The target is methylated-DNA--protein-cysteine methyltransferase.

Target sequence: MRESTALGDSTETPTDTRTEATDPHDAADRFDRTGAEIQQVFSLEPGAVDDLRTRLAQTAEARDLADVAYRTLDSPVGPLLLAATPLGLVRVAFAREDFDTVLQTLAKKISPRILEAPDRLDTVAAQLAEYFAGTRRAFDVPLDYALSTGFRQTVQHYLPHIAYGHTQTYKEVAAHVGNPAAVRAVGTACATNPLPVVVPCHRVLRTDRGLGGYLGGLEAKTTLLTLEQAA

Starting minibinder sequence: MDEELFRRMVRRLRRSKFPERDRAALDEFLSLLEGMPEYSGKEKLVMIILYLEQGVFPIYFDLAEELLEEVREARR

Structure prediction before any mutation:
Amino acid sequence: MRESTALGDSTETPTDTRTEATDPHDAADRFDRTGAEIQQVFSLEPGAVDDLRTRLAQTAEARDLADVAYRTLDSPVGPLLLAATPLGLVRVAFAREDFDTVLQTLAKKISPRILEAPDRLDTVAAQLAEYFAGTRRAFDVPLDYALSTGFRQTVQHYLPHIAYGHTQTYKEVAAHVGNPAAVRAVGTACATNPLPVVVPCHRVLRTDRGLGGYLGGLEAKTTLLTLEQAA
Amino acid sequence: MDEELFRRMVRRLRRSKFPERDRAALDEFLSLLEGMPEYSGKEKLVMIILYLEQGVFPIYFDLAEELLEEVREARR
Repeated sequence: MRESTALGDSTETPTDTRTEATDPHDAADRFDRTGAEIQQVFSLEPGAVDDLRTRLAQTAEARDLADVAYRTLDSPVGPLLLAATPLGLVRVAFAREDFDTVLQTLAKKISPRILEAPDRLDTVAAQLAEYFAGTRRAFDVPLDYALSTGFRQTVQHYLPHIAYGHTQTYKEVAAHVGNPAAVRAVGTACATNPLPVVVPCHRVLRTDRGLGGYLGGLEAKTTLLTLEQAA
Repeated sequence: MDEELFRRMVRRLRRSKFPERDRAALDEFLSLLEGMPEYSGKEKLVMIILYLEQGVFPIYFDLAEELLEEVREARR
């Protein structure tokens, strides 16, 4: 049986040619360039901007001024943005999604009190580094599913049960979550997963073992499956 | 002087038009900085620029650069 509905779900695309993020290097360069400009304008010693950035994040945490903390992380699948609430990791984004757009969405859906606060993300960043190095097979960090509801969230809660190095089809996932007819809805839940890599939607394939789609692009999905020796 | 420049920047930002939720978040942050005597005016100016550049307001990157240019001129 073919699982065509889980791949290329067309209900959401009739008009959407609005495309993807700008060049990931341009976004990362903008942040680095601002730090260098601040150092120059204020005649600061090397590292002083980073020190003040750390103090800002610590002060915001001490005064309960940041509801969402974020950082970026380099990875074999490109730069990632990580964001967390006090409940846990709420977003993982690929650079092609445009980090500024991702942050604006978090502001609208969660809170405008967002700040770059790398320390809040240290544990998940370390676990991601271990995962990409091939020494971690499961994540042990709190997750905040605030960006999904209903059946989407049910599927996303299930995905971590697909073991490292293994895959399931969209049809199998539908059966496991108790709705074997909902193959298309499983596809949507995977395509809209706000926590890729950590919540392993890359482990879900078509019945013919084709990749289907992936938020980070098929090259990223292939990289993750190859890393896990599941391709 | 950086202390006077900081006060001027705070007044400017408080008078600027922002969407209401952004305004509330910014005002809370500015009030925090005003209440922190352990940081110099220079350090507070840097923190304002970092907040605008790194916070929820990526559309305010141009404003952060504008403030940087104003500081550059004032420190000449």

All structures here are predicted, and every binding outcome is computed from them rather than measured.

In round 1, the binder replacement E53H leaves the predicted hold on the target about as it was. On helix 3, the glutamate rests against target F31 and T34, whereas histidine gives up F31 and hydrogen-bonds to T34. The trade appears even, and the starting design remains the current lead.

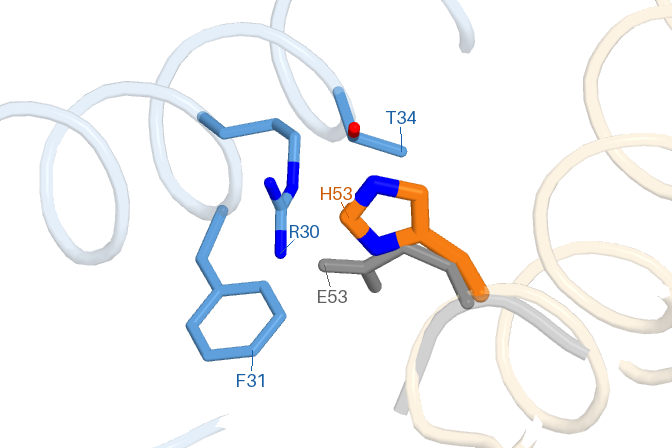
E53H beside target R30, F31 and T34, with the old side chain in gray, the new one in orange and target residues in blue. Only one of the repeated predictions is pictured each time, with dashes for its possible hydrogen bonds; the description keeps to bonds found in a majority of the models.

If F57M is applied in round 2, predicted binding stays essentially flat. This loop residue only grazes the target, at P112 as phenylalanine and at Q104 as methionine, so it probably contributes little either way. The replacement is not kept.

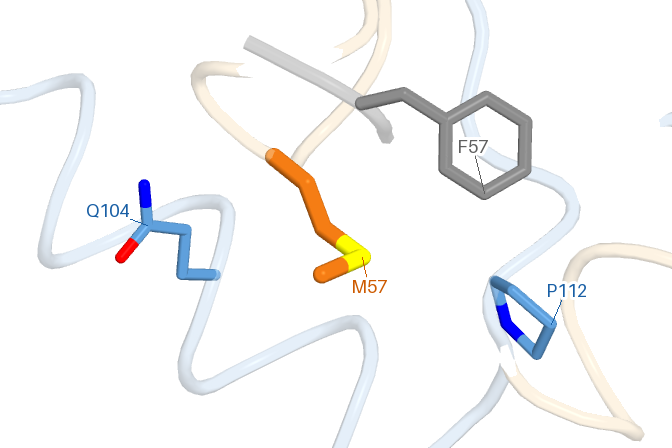
F57M near target Q104 and P112.

Round 3 pairs R21P with M36L, which together hardly move modelled binding. Proline on helix 2 still touches target P112, but loses the arginine's contact with K108 and its hydrogen bond to the A107 backbone. Leucine, like the loop methionine before it, meets target T59. The lost contacts seem dispensable, and the current lead stands.

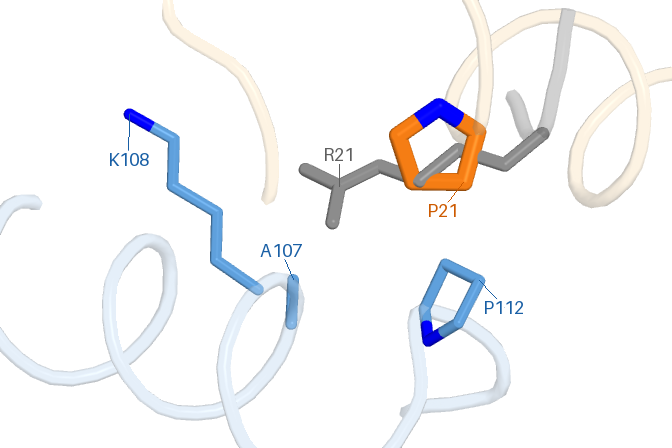
R21P with target A107, K108 and P112.

Bearing G55Y and L68Y in round 4, the binder is predicted to bind less strongly, and both are dropped. The loop glycine has no steady partner, while its tyrosine replacement hydrogen-bonds to the backbone of target P112. On helix 4, position 68 retains target E37, I38 and V41. Nearby, binder V56 moves from target I114 to D100. Added bulk or lost loop flexibility may be the cost, but neither replacement is tested alone.

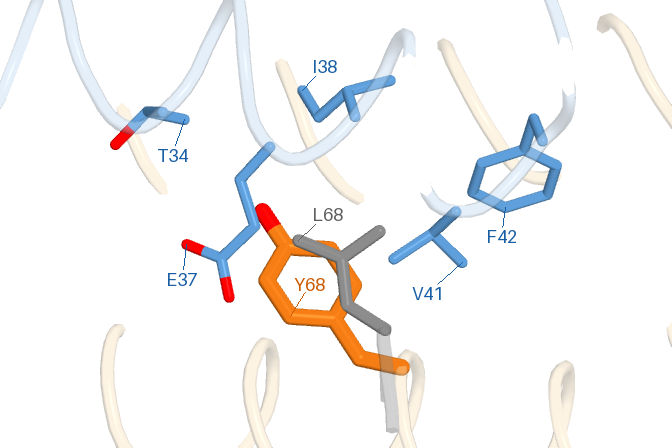
L68Y among target E37, I38, V41 and F42.

In round 5, V56A leaves the computed grip much like that of the current lead. The loop valine lies against target A107 and I114, and the smaller alanine touches L103 instead. The valine's particular contacts thus appear unimportant, although it stays in the design.

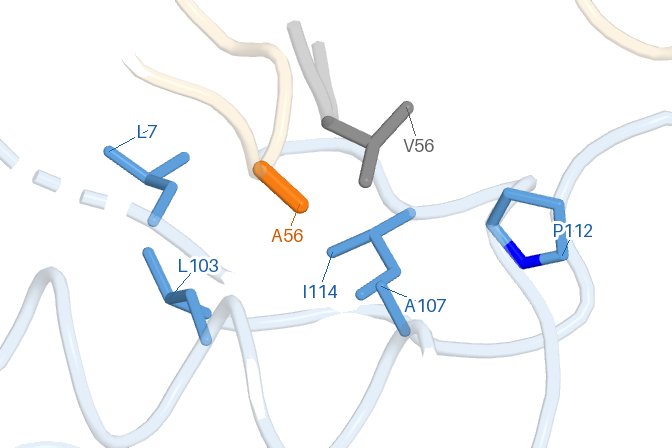
V56A near target L103, A107 and I114.

If P58R is made in round 6, predicted binding goes up. Proline sits against target Q104, whereas arginine reaches from the loop to form a salt bridge with target D100. Binder I59 takes over the Q104 contact, while binder V56 loses target I114. Pairing a long, positive side chain with the aspartate plausibly explains the gain, and this variant becomes the current lead.

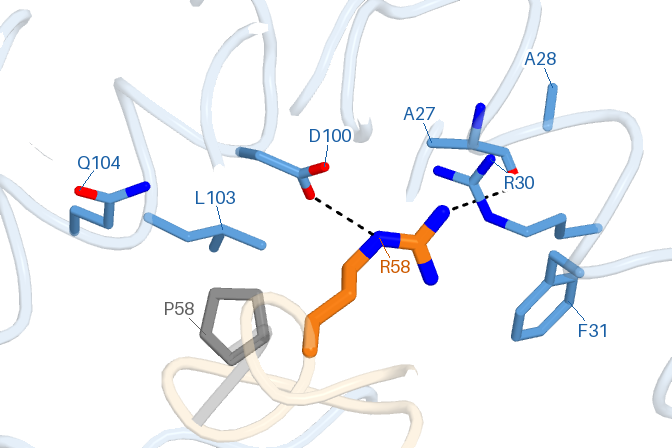
P58R with target D100, L103 and Q104.

Round 7 combines M47N and Q54N, which impair modelled binding and are discarded. On helix 3, position 47 keeps target L56 but loses R55. In the loop, glutamine 54 lies against target L115 and E116 and hydrogen-bonds to the E116 backbone; the shorter asparagine bonds to E116 and, through a backbone hydrogen bond, to Y70, but leaves L115. The binder also shifts, separating its L50 from target L52 and its L68 from target I38. Lost nonpolar packing may outweigh the new polar contact.

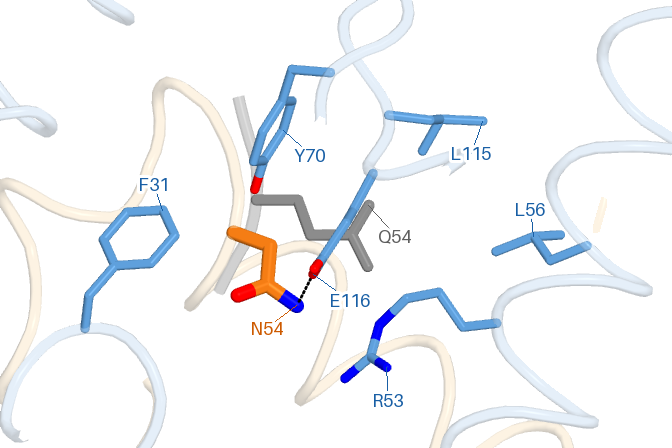
Q54N beside target Y70, L115 and E116.

Carrying R58V in round 8, the binder has lower predicted affinity. Valine cannot form the salt bridge to target D100 and instead touches Q104, as proline did. Binder F57 picks up target D100 and L103, but other contacts lapse, including binder I59 with target Q104. Both uncharged residues tried at position 58 trail arginine, which supports a role for the charge pair. Arginine is retained.

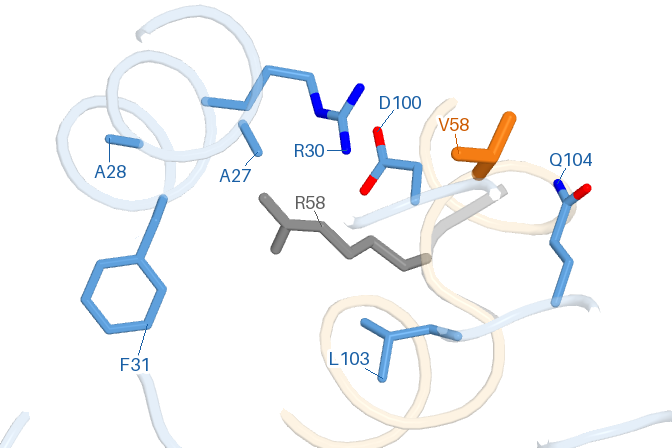
R58V with target D100, L103 and Q104.

In round 9, V46M leaves the modelled hold about where it was. From helix 3, valine fits among target I38, F42 and L52, and methionine extends to L44 as well. However, binder E43 loses target L52 and binder I49 loses target F42. The longer side chain seems to gain contact at its neighbours' expense and is not adopted.

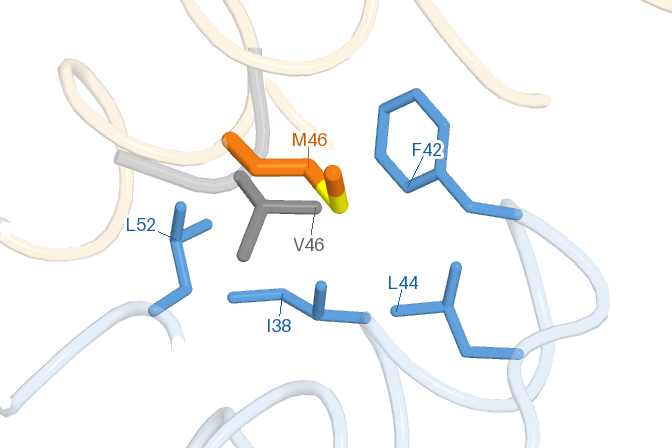
V46M among target I38, F42, L44 and L52.

If M47R is introduced in round 10, predicted binding falls sharply. Methionine lies along target R55 and L56, whereas arginine loses that packing and brings its positive charge close to R55. Binder M36, Y39 and E43 also part from target T59, R55 and L52, respectively. Repulsion at a site suited to a nonpolar side chain is the likely cause, and methionine stays.

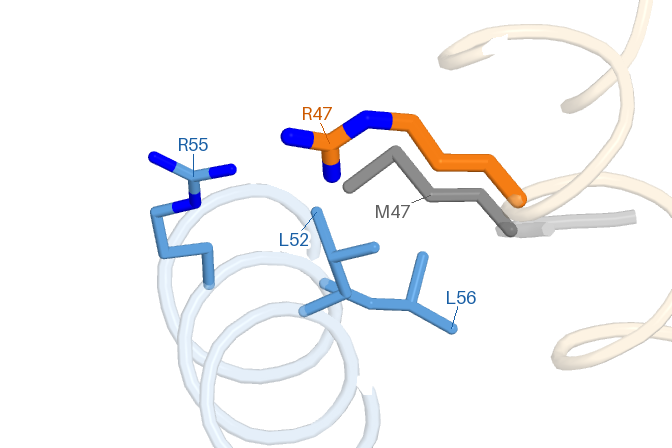
M47R beside target L52, R55 and L56.

Round 11 tests E43Y with E53W, a pair that weakens computed binding and is set aside. Both lie on helix 3. Tyrosine keeps target L52 and adds L44, while tryptophan exchanges target T34 for R33. Binder I49 and L68 lose target F42 and I38, respectively, so the large rings may disturb nearby packing, although their effects cannot be separated.

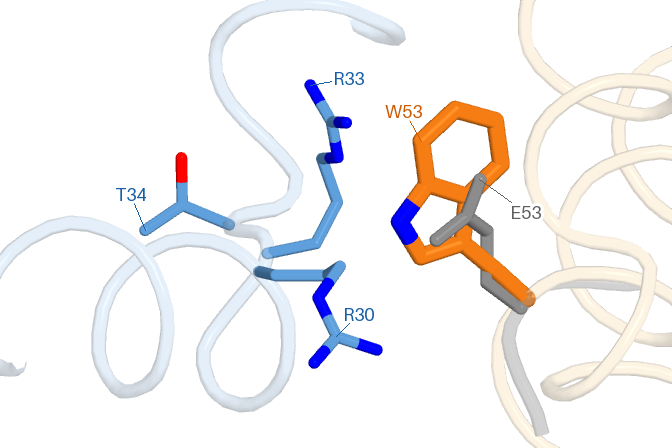
E53W near target R30, R33 and T34.

With E53L and Q54R in round 12, the binder is expected to bind less tightly. Leucine preserves the contact with target T34. Arginine forms a salt bridge with target E116 and hydrogen bonds involving T34 and Y70, but gives up the glutamine's contact with L115 and its bond to the E116 backbone. The binder shifts, as it did in round 7, suggesting that glutamine 54 helps to seat it, though neither round isolates that position. The current lead is unchanged.

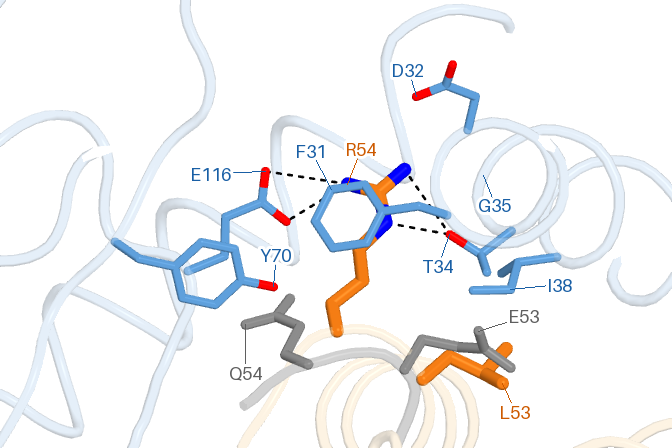
Q54R and E53L with target F31, T34, Y70 and E116.

In round 13, L45M and F61P leave the predicted hold tighter than that of the current lead. Position 45 on helix 3 meets target F42 with either side chain. On helix 4, phenylalanine rests on target R30, while proline only brushes R33. Several contacts elsewhere disappear, including binder V56 with target A107, so the contacts do not explain the gain. Both replacements are carried forward, with neither credited alone.

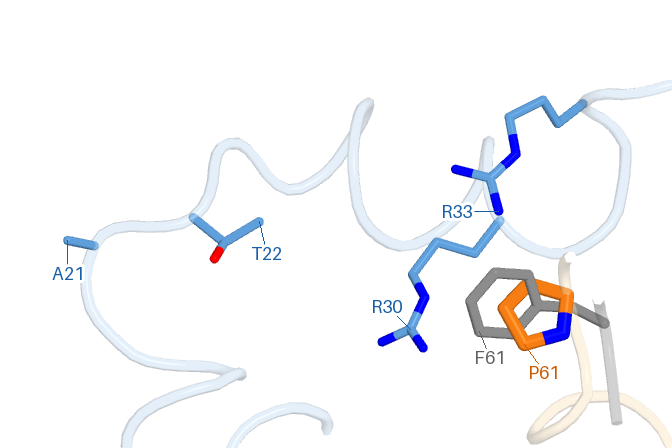
F61P near target R30 and R33.

If L32A is added in round 14, modelled binding rises. The leucine on helix 2 touches target R63 and L65, and alanine keeps only L65. Around it, binder E28 and M36 settle against target R113 and R63, respectively, and binder Y39 gains a hydrogen bond to target T59. A smaller side chain may let these neighbours fit more closely. This variant becomes the current lead.

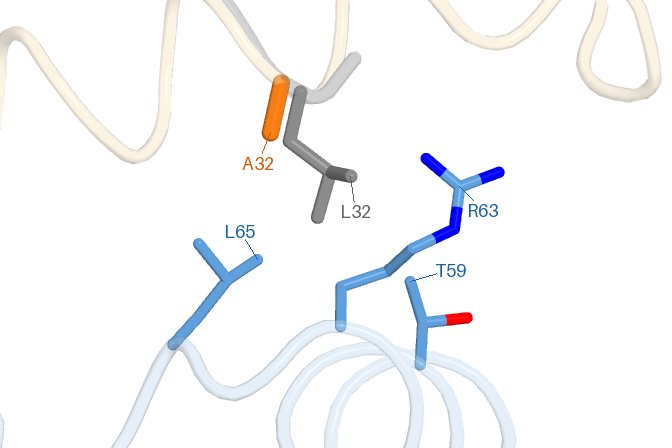
L32A beside target T59, R63 and L65.

Round 15 examines E43W, which reduces predicted binding and is not kept. Tryptophan still touches target L52 but cannot reproduce the glutamate's salt bridge to R55. Binder Y39 also loses target R55, binder Y51 loses target L115, and binder Q54 trades its hydrogen bond with target E116 for one with Y70. Together with round 11, this suggests that position 43 suits an acidic side chain better than a large aromatic one.

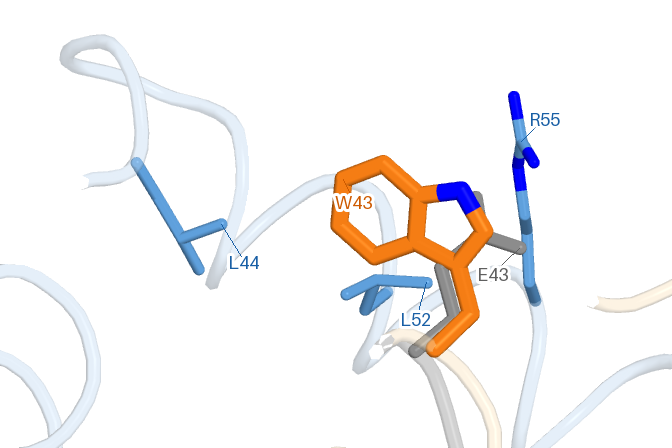
E43W with target L44, L52 and R55.

Bearing E53D in round 16, the binder keeps about the same computed affinity. Like histidine earlier, aspartate loses target F31 and gains a hydrogen bond to T34. The position appears to tolerate several polar side chains, and glutamate is retained.

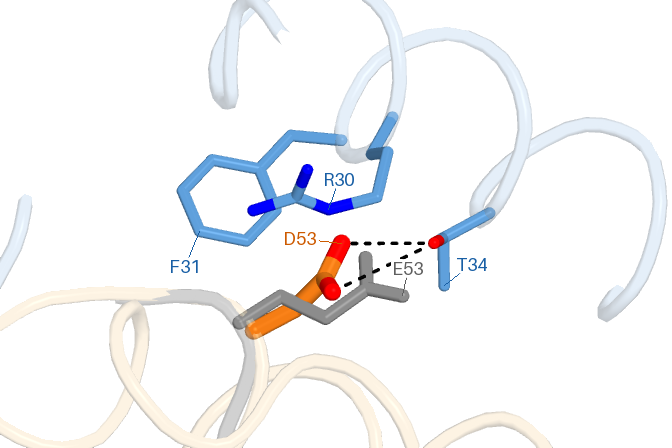
E53D beside target R30, F31 and T34.

In round 17, A25L leaves the predicted hold far looser. Alanine on helix 2 sits against target P112, and leucine reaches R113 as well. Binder R21 and E28 lose their packing against target P112 and R113, respectively, while binder D22 moves onto P112. Binder Y51 leaves target L115 for L56 and the L65 backbone. The rearrangement suggests that there is too little room for leucine, and alanine stays.

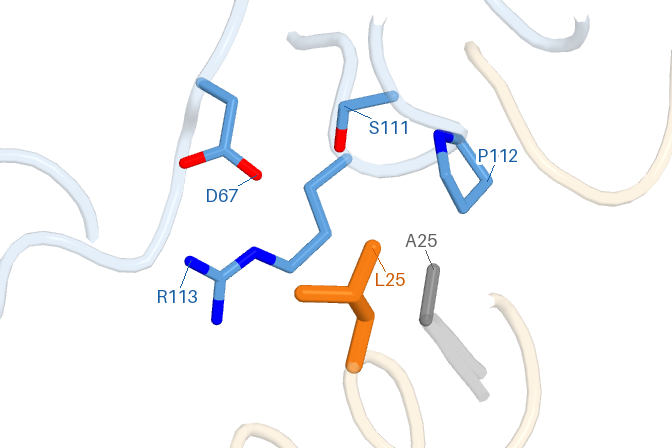
A25L near target S111, P112 and R113.

If I49L is applied in round 18, expected binding stays about level. Both isomers reach from helix 3 to target I38 and F42, so the branching pattern seems to matter little at this nonpolar site. Binder I59 loses target D100 without evident cost, and the current lead stands.

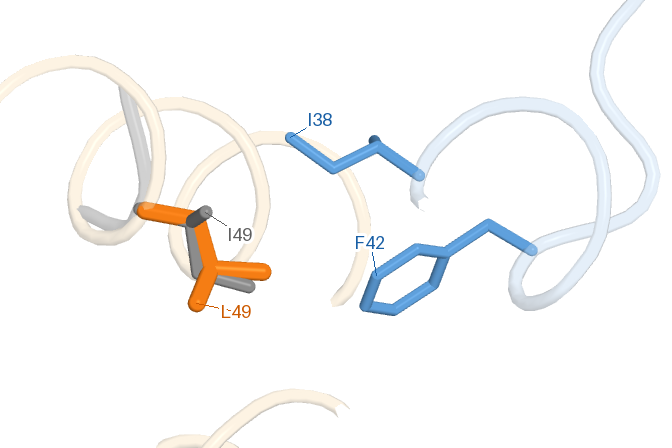
I49L with target I38 and F42.

The best design overall comes from round 14. It carries L32A, L45M, P58R and F61P, has a confidently modelled interface, and is predicted to bind far better than the start.

Final sequence: MDEELFRRMVRRLRRSKFPERDRAALDEFLSALEGMPEYSGKEKMVMIILYLEQGVFRIYPDLAEELLEEVREARR

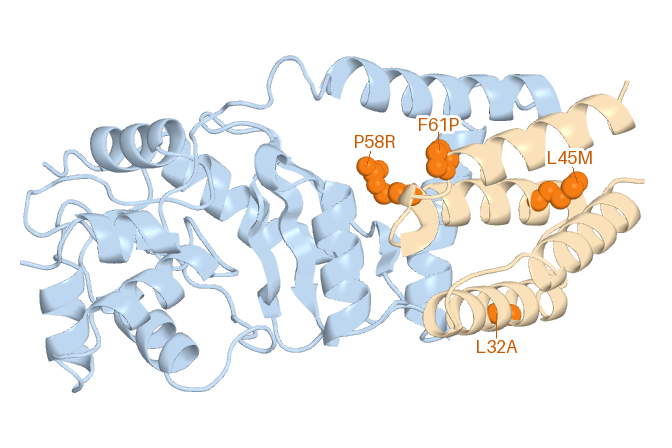
The final complex, with the target in pale blue, the binder in pale orange and side chains that differ from the start as orange spheres.

For this target, the predictions favor a nonpolar core. Binder M45, V46, I49 and L50 on helix 3, with L68 and V71 on helix 4, cover the surface formed by target I38, V41, F42 and L52, while binder F29 and M47 meet target L56. Modest nonpolar changes are tolerated at positions 46 and 49. Around the core, the models prefer complementary charges, with arginine at binder position 58 facing target D100 and glutamate at 43 facing target R55. They also prefer alanine to leucine at 25 and 32, where helix 2 meets target P112 and L65. Glutamine at 54 appears worth keeping, although the evidence comes only from paired replacements, as it does for methionine at 45 and proline at 61. Position 53 accepts several polar residues, and positions 56 and 57 are indifferent to the changes tried.

The predictions argue most strongly against a positive charge at binder position 47, beside target R55, and against added bulk at 25. They also disfavor a large aromatic residue at 43, tyrosines at 55 and 68 together, and loss of the positive charge at 58.